# Remodelling an antibody Fv against a DUF1905 domain-containing protein

The target is a DUF1905 domain-containing protein from Microbacterium.

Target sequence: MADPRLEVYRRDQVYPVRMIIEFDGDVFRWDAREDSAWFFTAVPPELSEEIREIPRPYRGFGSVRVRAQIGGSEWSTSIFPGSSGSYVLPLKKKVRDAESLVEGGPVSVRLEVLDG

Starting antibody Fv, numbered sequentially along each chain: VH: QVQLTESGPGLVAPSQSLSITCTVSGFSLSRSLVHWVRQPPGKGLEWLVVIWADDDTNYNSALKSRLSISKDNSKSQVFLKMNSLQTDDTAMYYCARMDYDNYWGQGTTLTVSS VL: DIELTQSPATLSVTPGDSVSLSCRASQSLGLYFHWYQQKSHESPRLLIKYVLFRESGIPSRFSGSGSGTDFTLSINSVETEDFGMYFCQQIKDGKVTFGGGTKLEIK

Structure prediction before any mutation:
Amino acid sequence: MADPRLEVYRRDQVYPVRMIIEFDGDVFRWDAREDSAWFFTAVPPELSEEIREIPRPYRGFGSVRVRAQIGGSEWSTSIFPGSSGSYVLPLKKKVRDAESLVEGGPVSVRLEVLDG
Amino acid sequence: QVQLTESGPGLVAPSQSLSITCTVSGFSLSRSLVHWVRQPPGKGLEWLVVIWADDDTNYNSALKSRLSISKDNSKSQVFLKMNSLQTDDTAMYYCARMDYDNYWGQGTTLTVSS
Amino acid sequence: DIELTQSPATLSVTPGDSVSLSCRASQSLGLYFHWYQQKSHESPRLLIKYVLFRESGIPSRFSGSGSGTDFTLSINSVETEDFGMYFCQQIKDGKVTFGGGTKLEIK
Repeated sequence: MADPRLEVYRRDQVYPVRMIIEFDGDVFRWDAREDSAWFFTAVPPELSEEIREIPRPYRGFGSVRVRAQIGGSEWSTSIFPGSSGSYVLPLKKKVRDAESLVEGGPVSVRLEVLDG
Repeated sequence: QVQLTESGPGLVAPSQSLSITCTVSGFSLSRSLVHWVRQPPGKGLEWLVVIWADDDTNYNSALKSRLSISKDNSKSQVFLKMNSLQTDDTAMYYCARMDYDNYWGQGTTLTVSS
Repeated sequence: DIELTQSPATLSVTPGDSVSLSCRASQSLGLYFHWYQQKSHESPRLLIKYVLFRESGIPSRFSGSGSGTDFTLSINSVETEDFGMYFCQQIKDGKVTFGGGTKLEIK
């Protein structure tokens, strides 16, 4: 019926850009040191490049706000530029417990980019 | 190459006003931000202000009444003004792009002395 | 405003020693926290961004850790070029605070 890309283009309007990505990753602890409290999953390099190419207007700092979903958990957070150029999604304890995420285990992630 | 270069008056009398310019190259002020940071001799770093790409600003609360920031995108220049200078405003003044990538100017020294 | 307290103020070491520099925040920062190095007569240089991530070109002997309000910069086997000042920085909520600094000096 309706093409979702239809009829939003006028010179003074931007078609709503809704970047939603889905990927499978692994749960990892940062740097494997015993004193680290941080757990992450990495956004695949190709998807990270696509997110990096979104024109970000002005705020700087490099992080990107997202709406994240893993299983039944959905929350707002940020993804951060890691050392390798891929974004990483922090996995807080409440989410890890609710979704039975363990170090080295798999995770399926849906992200909606909010800053783009 | 991203570069930031500060220029200012060097020596200013107390109670006068300061105007310092940051000239940037290698990026557009319409798409990025600039911070000002100062460092008194032998002391630590004190953040002053940021101006974002959309001209929004945020100021150090303790200094807000004496500071203003503006920019001219077409000249690639950011301007810092500070009123009511005192001797303890003597410092190295830096402009910096503290974004995904991090770049600092070499700084310009301001001495406030009678 | 968020305050950052660095300790110790001065750390005297011999090259080859391993050291830890501490920074404590007055409120939780998440990952919005960085470490800088400043050598004499130079501009600050970003070392570690977002608590954990080494900036490009920074040697692997530098590492960051911490969470909440307590953050650590570790230098494994200090080299002579590492002596200088180290500053922590918070960037939460669009404002910036630096810690007072730790001087790393040769013993």

Everything said here about structure and binding was inferred by computation; none of it was observed in an experiment.

## Light-chain CDR-L2 against the target's strands

The first variant carried the light-chain swap L52I. L52 sits in CDR-L2, where its side chain lay against three aromatic residues on the target's strands, W30, W38 and F40. Taken alone, the L52I variant was predicted to bind the target less tightly than the best design so far, which therefore stayed as it was. The model could not place I52 with confidence, so its contacts are unknown. Isoleucine is as greasy as leucine but branches closer to the backbone, and that change of shape may have suited the aromatic patch less well.

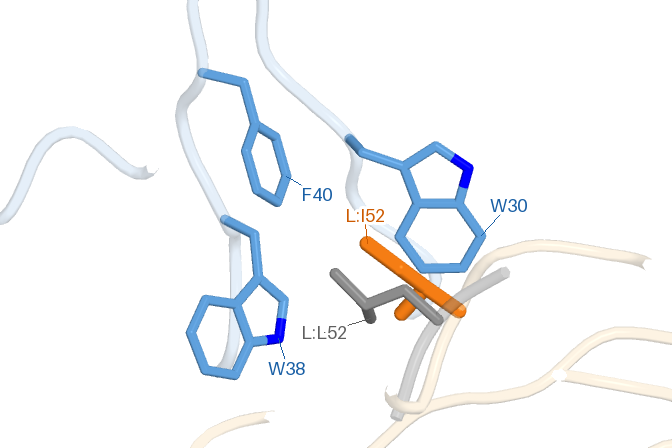
Light-chain L52I, with the old side chain in gray, the new one in orange and target residues W30, W38 and F40 in blue. Each close-up shows one of several predicted models, with close polar atoms joined by dashes; the text goes by what most predictions agree on, which may be fewer bonds.

Next came light-chain R54V, also in CDR-L2. R54 only grazed target S83, in a loop. For the R54V variant, predicted affinity relative to the best design so far stayed level, and the swap was not kept. V54 formed a hydrogen bond to S83 through its own backbone, and heavy-chain D99 now touched target Y58. The arginine side chain had been doing little here, which probably explains why losing its charge cost nothing visible.

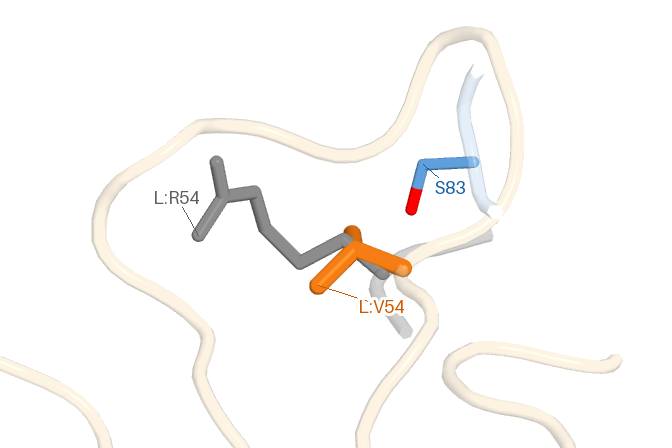
Light-chain R54V beside target residue S83.

The light-chain swap Y50F removed a single hydroxyl group. Y50, in CDR-L2, had used its side chain to hydrogen-bond to the backbone of target F61 and S63, while its ring rested on F61, S63, F80 and P81. With Y50F, the predicted hold of the binder on the target tightened, and F50 was carried forward in the new best design. The ring kept all four neighbors and gave up only the hydrogen bonds. A plausible reason is that the hydroxyl no longer had to be stripped of water in a largely greasy setting.

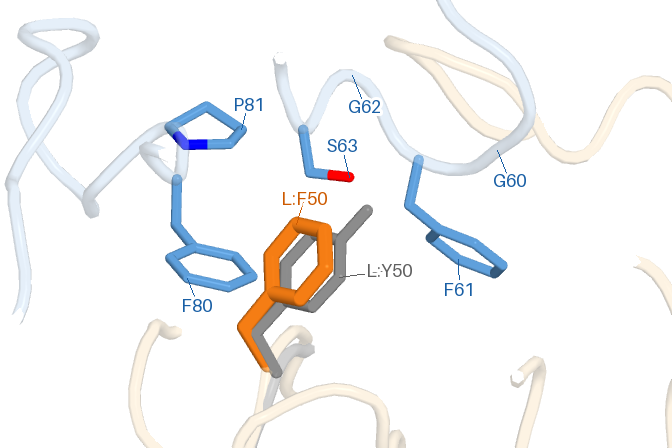
Light-chain Y50F among target residues G60, F61, G62, S63, F80 and P81.

## Heavy-chain CDR-H3 and the light-chain F53 pocket

Two swaps were then made together, heavy-chain Y100F and light-chain F53L. Y100, in CDR-H3, hydrogen-bonded to target R52 and also lay against R52, G62 and P81. F53, in CDR-L2, nestled among target W30, F40, G82 and V88. It is binding to the target that was assessed for the Y100F/F53L variant, and it was predicted to bind far less strongly than the best design so far, which was retained. Neither new side chain could be positioned reliably. One swap removed a polar group and the other an aromatic ring, but this pair alone cannot say which did the damage.

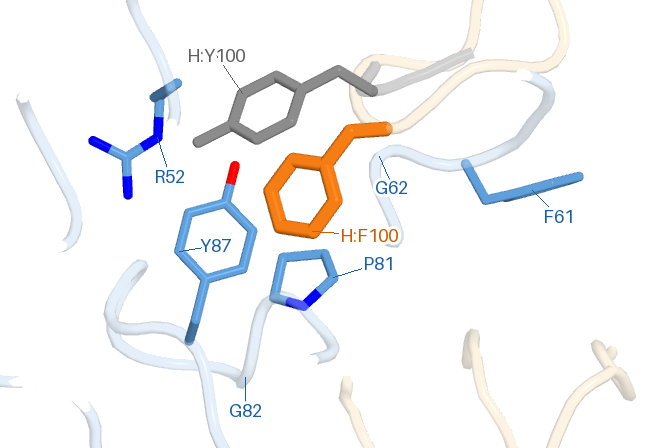
Heavy-chain Y100F laid onto the earlier design's pose, with target residues R52, F61, G62, P81, G82 and Y87.

Light-chain F53M tested the CDR-L2 position by itself, starting from the same contacts with W30, F40, G82 and V88. The interaction made by the F53M variant lost a great deal of its predicted strength against the best design so far, so F53 stayed. M53 kept only W30. Heavy-chain D99 gained a side-chain hydrogen bond to the backbone of target G62, and light-chain L31 reached P90, but these did not make up the loss. Methionine is greasy yet flexible and has no ring, so it probably fills the space less well than phenylalanine.

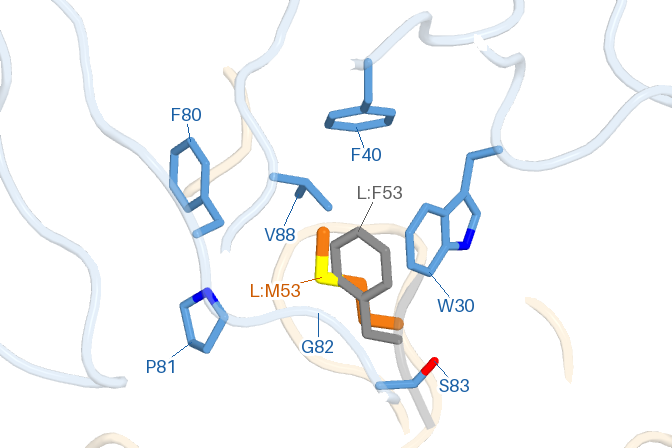
Light-chain F53M near target residues W30, F40, F80, P81, G82, S83 and V88.

## Light-chain CDR-L3 and the L52 patch

The next variant carried light-chain Q89V. Q89 is in CDR-L3 and made only a glancing contact with target F61. Taken alone, the Q89V variant was predicted to bind the target about as tightly as the best design so far, and Q89 was retained. V89 made no lasting contact of its own. Around it, heavy-chain N102 and light-chain Y36 came to rest on F61, and light-chain I91 on G60. A side chain at the margin of the interface probably has little to lose, though the contacts do not show why the new neighbors brought no gain.

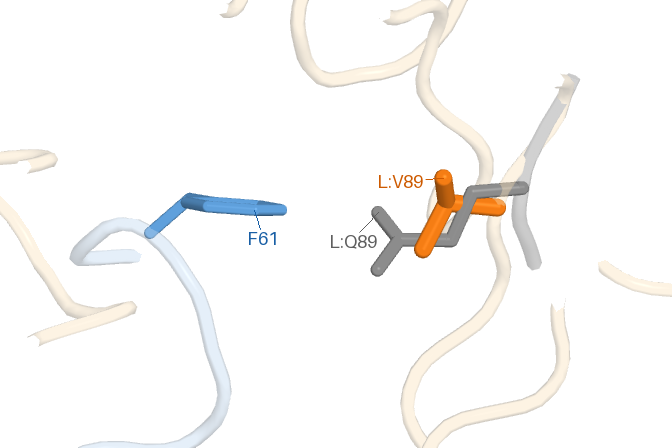
Light-chain Q89V beside target residue F61.

Light-chain L52H returned to the CDR-L2 leucine that covered target W30, W38 and F40. For the L52H variant, predicted affinity relative to the best design so far fell sharply, and L52 was kept. The model gave no trustworthy position for H52. Histidine is polar, and burying it against a greasy aromatic patch is likely to be costly. The loss was larger than the one predicted for isoleucine, which at least preserved the greasy character.

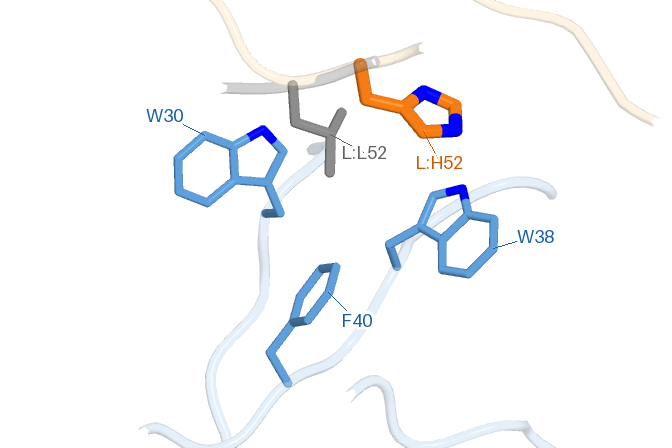
Light-chain L52H beside target residues W30, W38 and F40.

## CDR-H1, CDR-L1 and the loop around Y58

Heavy-chain L33K and light-chain L31I were introduced together. L33, in CDR-H1, skimmed target Y58, whereas L31, in CDR-L1, sat against target W38, F40 and F80. With L33K/L31I, the predicted hold of the binder on the target loosened greatly, and both leucines stayed. Neither replacement had a dependable modelled position. A lysine charge near greasy surfaces and a reshaped side chain at L31 could each have hurt, but the two effects were never separated.

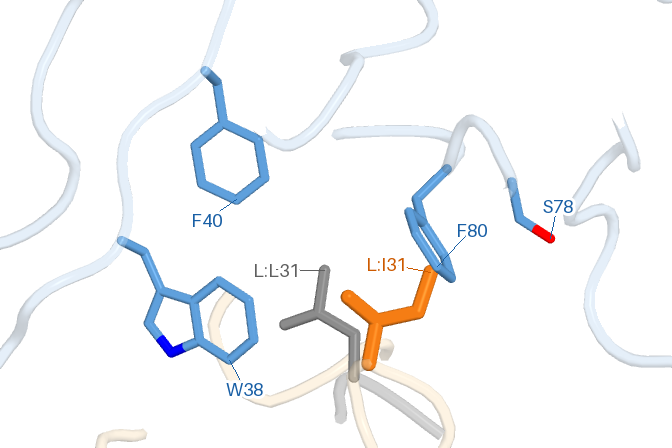
Light-chain L31I laid onto the earlier design's pose, with target residues W38, F40, S78 and F80.

Another pair joined heavy-chain S32Q, in CDR-H1, to heavy-chain D99A, in CDR-H3. S32 had no lasting contact with the target, while D99 shared a backbone-to-backbone hydrogen bond with target F61. It is binding to the target that was assessed for the S32Q/D99A variant, and it was predicted to bind more strongly than the best design so far. Both swaps were carried forward. Q32 now lay against Y58, while A99 merely brushed G60 and F61. The longer glutamine offers new surface to the tyrosine, and removing a negative charge may also have helped, but the credit cannot be divided between them.

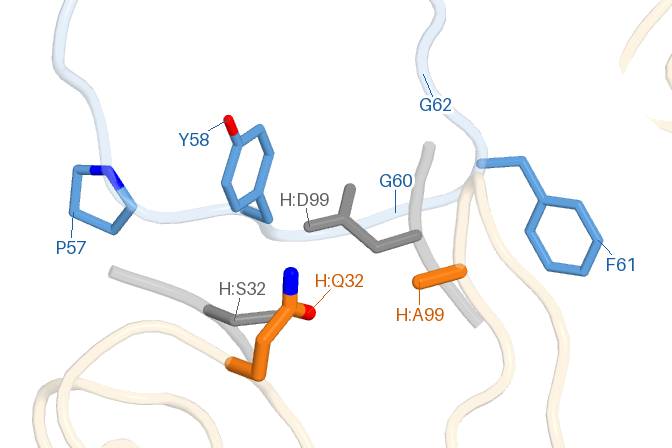
Heavy-chain D99A and S32Q near target residues P57, Y58, G60, F61 and G62.

## Heavy-chain CDR-H1 and CDR-H2 near R59

Heavy-chain R31G and D56E were tried together. R31, in CDR-H1, had a slight contact with target Y58. D56, in CDR-H2, formed a salt bridge with target R59. The interaction made by the R31G/D56E variant kept the predicted strength of the best design so far, and neither swap was adopted. G31 still skimmed Y58, but E56 had only a faint contact with R59 despite keeping the negative charge. The longer side chain evidently did not preserve the salt bridge in the model, and the level result suggests that this bridge adds little overall.

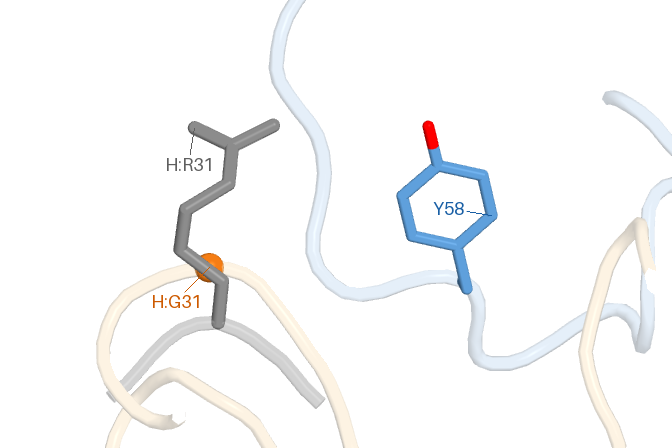
Heavy-chain R31G beside target residue Y58.

## Light-chain CDR-L3 beside R59

Light-chain G94Y put a large aromatic side chain in CDR-L3 where glycine had made no lasting contact with the target. Taken alone, the G94Y variant was predicted to bind the target more tightly than the best design so far, and Y94 was carried forward. Y94 lay against R59, an arrangement in which an aromatic ring can favorably meet a positive charge. On the heavy chain, L33 and V50 gained contact with target F61, and the W52 side chain hydrogen-bonded to the backbone of Y58. Contacts from heavy-chain M98 and light-chain F50 to F61, and from heavy-chain Y100 to G62, were lost. The new surface over R59 is the likeliest source of the gain.

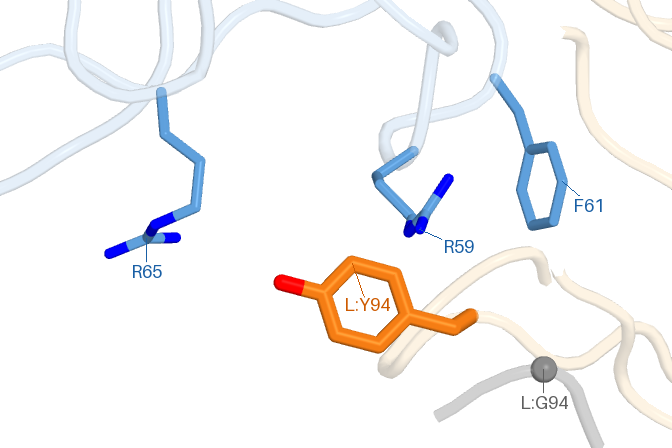
Light-chain G94Y near target residues R59, F61 and R65.

## Light-chain positions 50 and 51

Light-chain F50Y and V51I were then combined in CDR-L2, the first restoring the starting tyrosine. F50 touched target G62, S63, F80 and P81; V51 had no lasting target contact. For the F50Y/V51I variant, predicted affinity relative to the best design so far stayed level, so F50 and V51 remained. The Y50 side chain hydrogen-bonded to the backbone of S63 and rested on F80 and P81, while I51 reached W38. Light-chain Y94 also gained a hydrogen bond to R65. Any benefit from these additions was probably offset by the contacts F50 gave up.

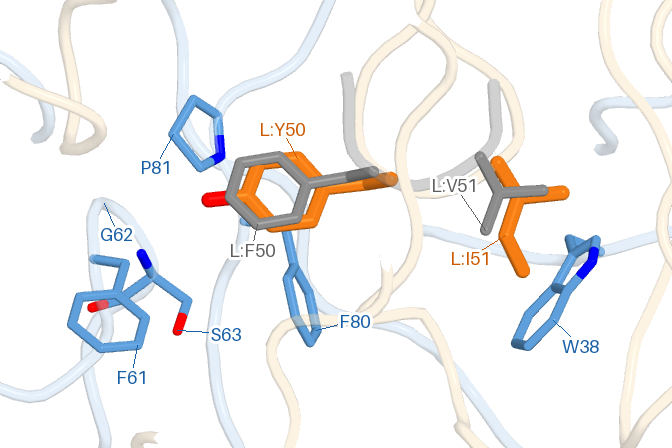
Light-chain F50Y and V51I near target residues W38, F61, G62, S63, F80 and P81.

Light-chain F50Y was also tried without its companion, from the same F50 contacts. With F50Y, the predicted hold of the binder on the target was unchanged, and F50 stayed. The Y50 side chain hydrogen-bonded to the backbone of F61 and S63, and the ring kept S63, F80 and P81 but not G62. In this later design, the hydroxyl's hydrogen bonds and the cost of burying it seem to balance.

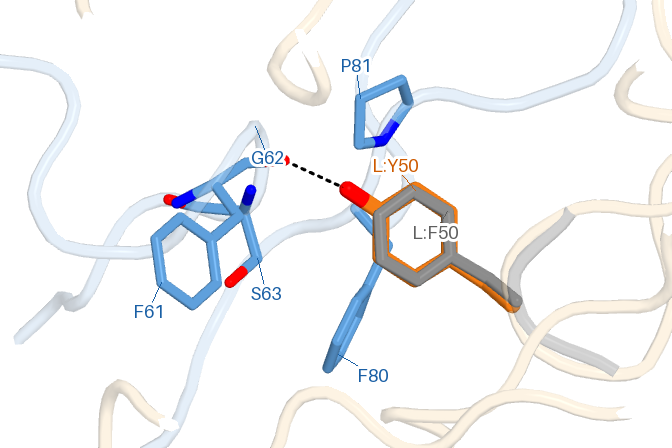
Light-chain F50Y near target residues F61, G62, S63, F80 and P81.

## CDR-H3 Y100 with its CDR-L2 neighbors

Heavy-chain Y100H was paired with light-chain F50T. Y100 lay against target R52, P81 and Y87, and its side chain hydrogen-bonded to R52 and to the backbone of G85. F50 had the contacts already described. It is binding to the target that was assessed for the Y100H/F50T variant, and it was predicted to bind about as strongly as the best design so far. Neither swap was kept. H100 retained only R52; T50 touched F80 and hydrogen-bonded through its side chain to the backbone of P81. Light-chain K49 reached P81 and S65 reached A32, while F53 and R54 lost their contacts with S83. So many losses with no predicted penalty are not explained by the contacts.

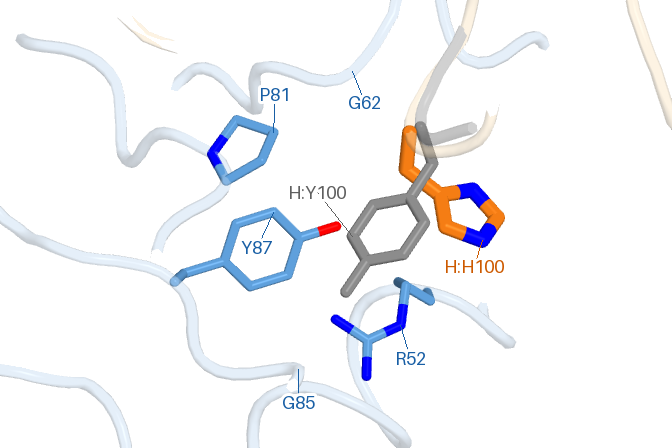
Heavy-chain Y100H near target residues R52, G62, P81, G85 and Y87.

Heavy-chain Y100T was next joined to light-chain F53T. Y100 began with the same contacts, and F53 sat among target W30, F40, G82, S83 and V88. The interaction made by the Y100T/F53T variant lost a great deal of predicted strength against the best design so far, which was retained. Neither threonine had a reliable modelled position. Both swaps exchanged a large ring for a small, partly polar side chain, and their shares of the loss remain unknown.

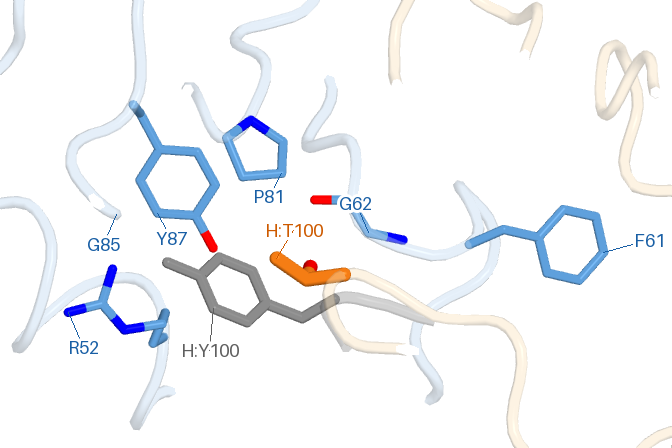
Heavy-chain Y100T laid onto the earlier design's pose, with target residues R52, F61, G62, P81, G85 and Y87.

## CDR-H2 D56 and CDR-L2 F53

Heavy-chain D56G removed the CDR-H2 side chain that touched target R59 and formed a salt bridge with it. Taken alone, the D56G variant was predicted to bind the target about as tightly as the best design so far, and D56 stayed. G56 had only a marginal contact with R59. Heavy-chain D54 also pairs with this arginine in the best design, which may be why the loss of one negative charge was tolerated.

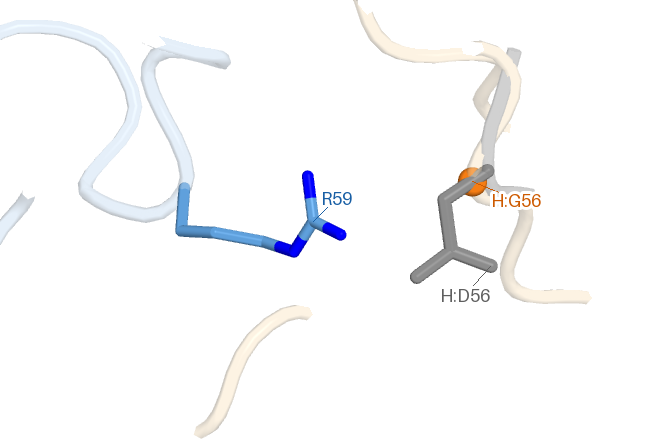
Heavy-chain D56G beside target residue R59.

Light-chain F53L examined this CDR-L2 swap by itself, from F53's contacts with target W30, F40, G82, S83 and V88. For the F53L variant, predicted affinity relative to the best design so far fell sharply, and F53 remained. L53 could not be placed with confidence. Leucine is greasy but smaller and not aromatic, so it probably cannot replace the ring's broad contact.

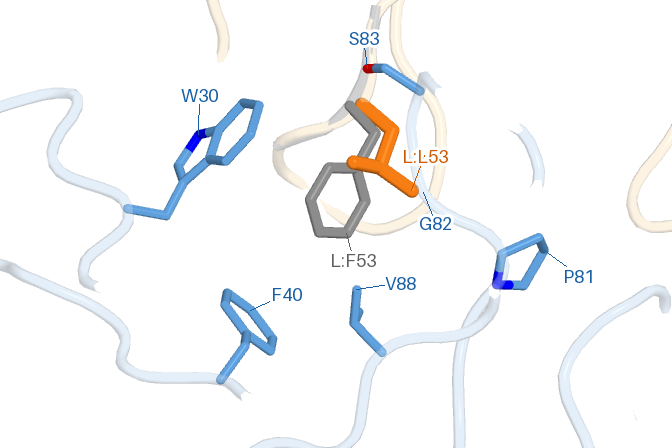
Light-chain F53L laid onto the earlier design's pose, with target residues W30, F40, P81, G82, S83 and V88.

## The resulting design

The overall best was the G94Y variant, which combines heavy-chain S32Q and D99A with light-chain Y50F and G94Y. It was predicted to bind far more strongly than the starting design.

Final design: VH: QVQLTESGPGLVAPSQSLSITCTVSGFSLSRQLVHWVRQPPGKGLEWLVVIWADDDTNYNSALKSRLSISKDNSKSQVFLKMNSLQTDDTAMYYCARMAYDNYWGQGTTLTVSS VL: DIELTQSPATLSVTPGDSVSLSCRASQSLGLYFHWYQQKSHESPRLLIKFVLFRESGIPSRFSGSGSGTDFTLSINSVETEDFGMYFCQQIKDYKVTFGGGTKLEIK

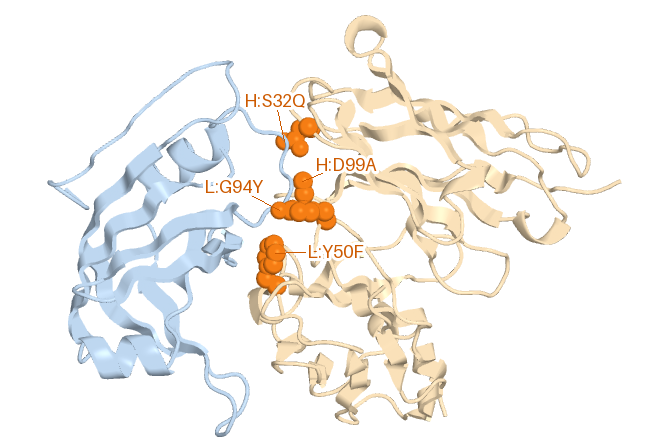
The whole final complex, with the target in pale blue, the binder in pale orange and the side chains that differ from the start as orange spheres.

## What this target wants from a binder

The predictions favor a greasy, aromatic light-chain core against the target's strands. Position 53 is the clearest case: phenylalanine suits the pocket formed by W30, F40, G82 and V88, while methionine and leucine were each predicted to be much worse. Position 52 favors leucine against W30, W38 and F40; isoleucine was less suitable, and polar histidine much less so. L31 touches the same region, but its importance is unsettled because its only swap came with another.

Position 50 is more forgiving. Phenylalanine improved on tyrosine in the starting design, yet the two were predicted to be equivalent later, and threonine was tolerated alongside Y100H.

Around the Y58 and R59 loop, the predictions favor added reach: tyrosine at light-chain 94 over R59, and perhaps glutamine at heavy-chain 32 against Y58, though that swap arrived with D99A. The D56 salt bridge appears dispensable; D54, also paired with R59, was never tested. Y100 makes many contacts, but it was never changed alone, so its value remains open.

The main things to avoid are shrinking the ring at light-chain 53 and placing a polar group at light-chain 52. Counting hydrogen bonds or salt bridges is a poor guide here, since several could be lost without any predicted penalty.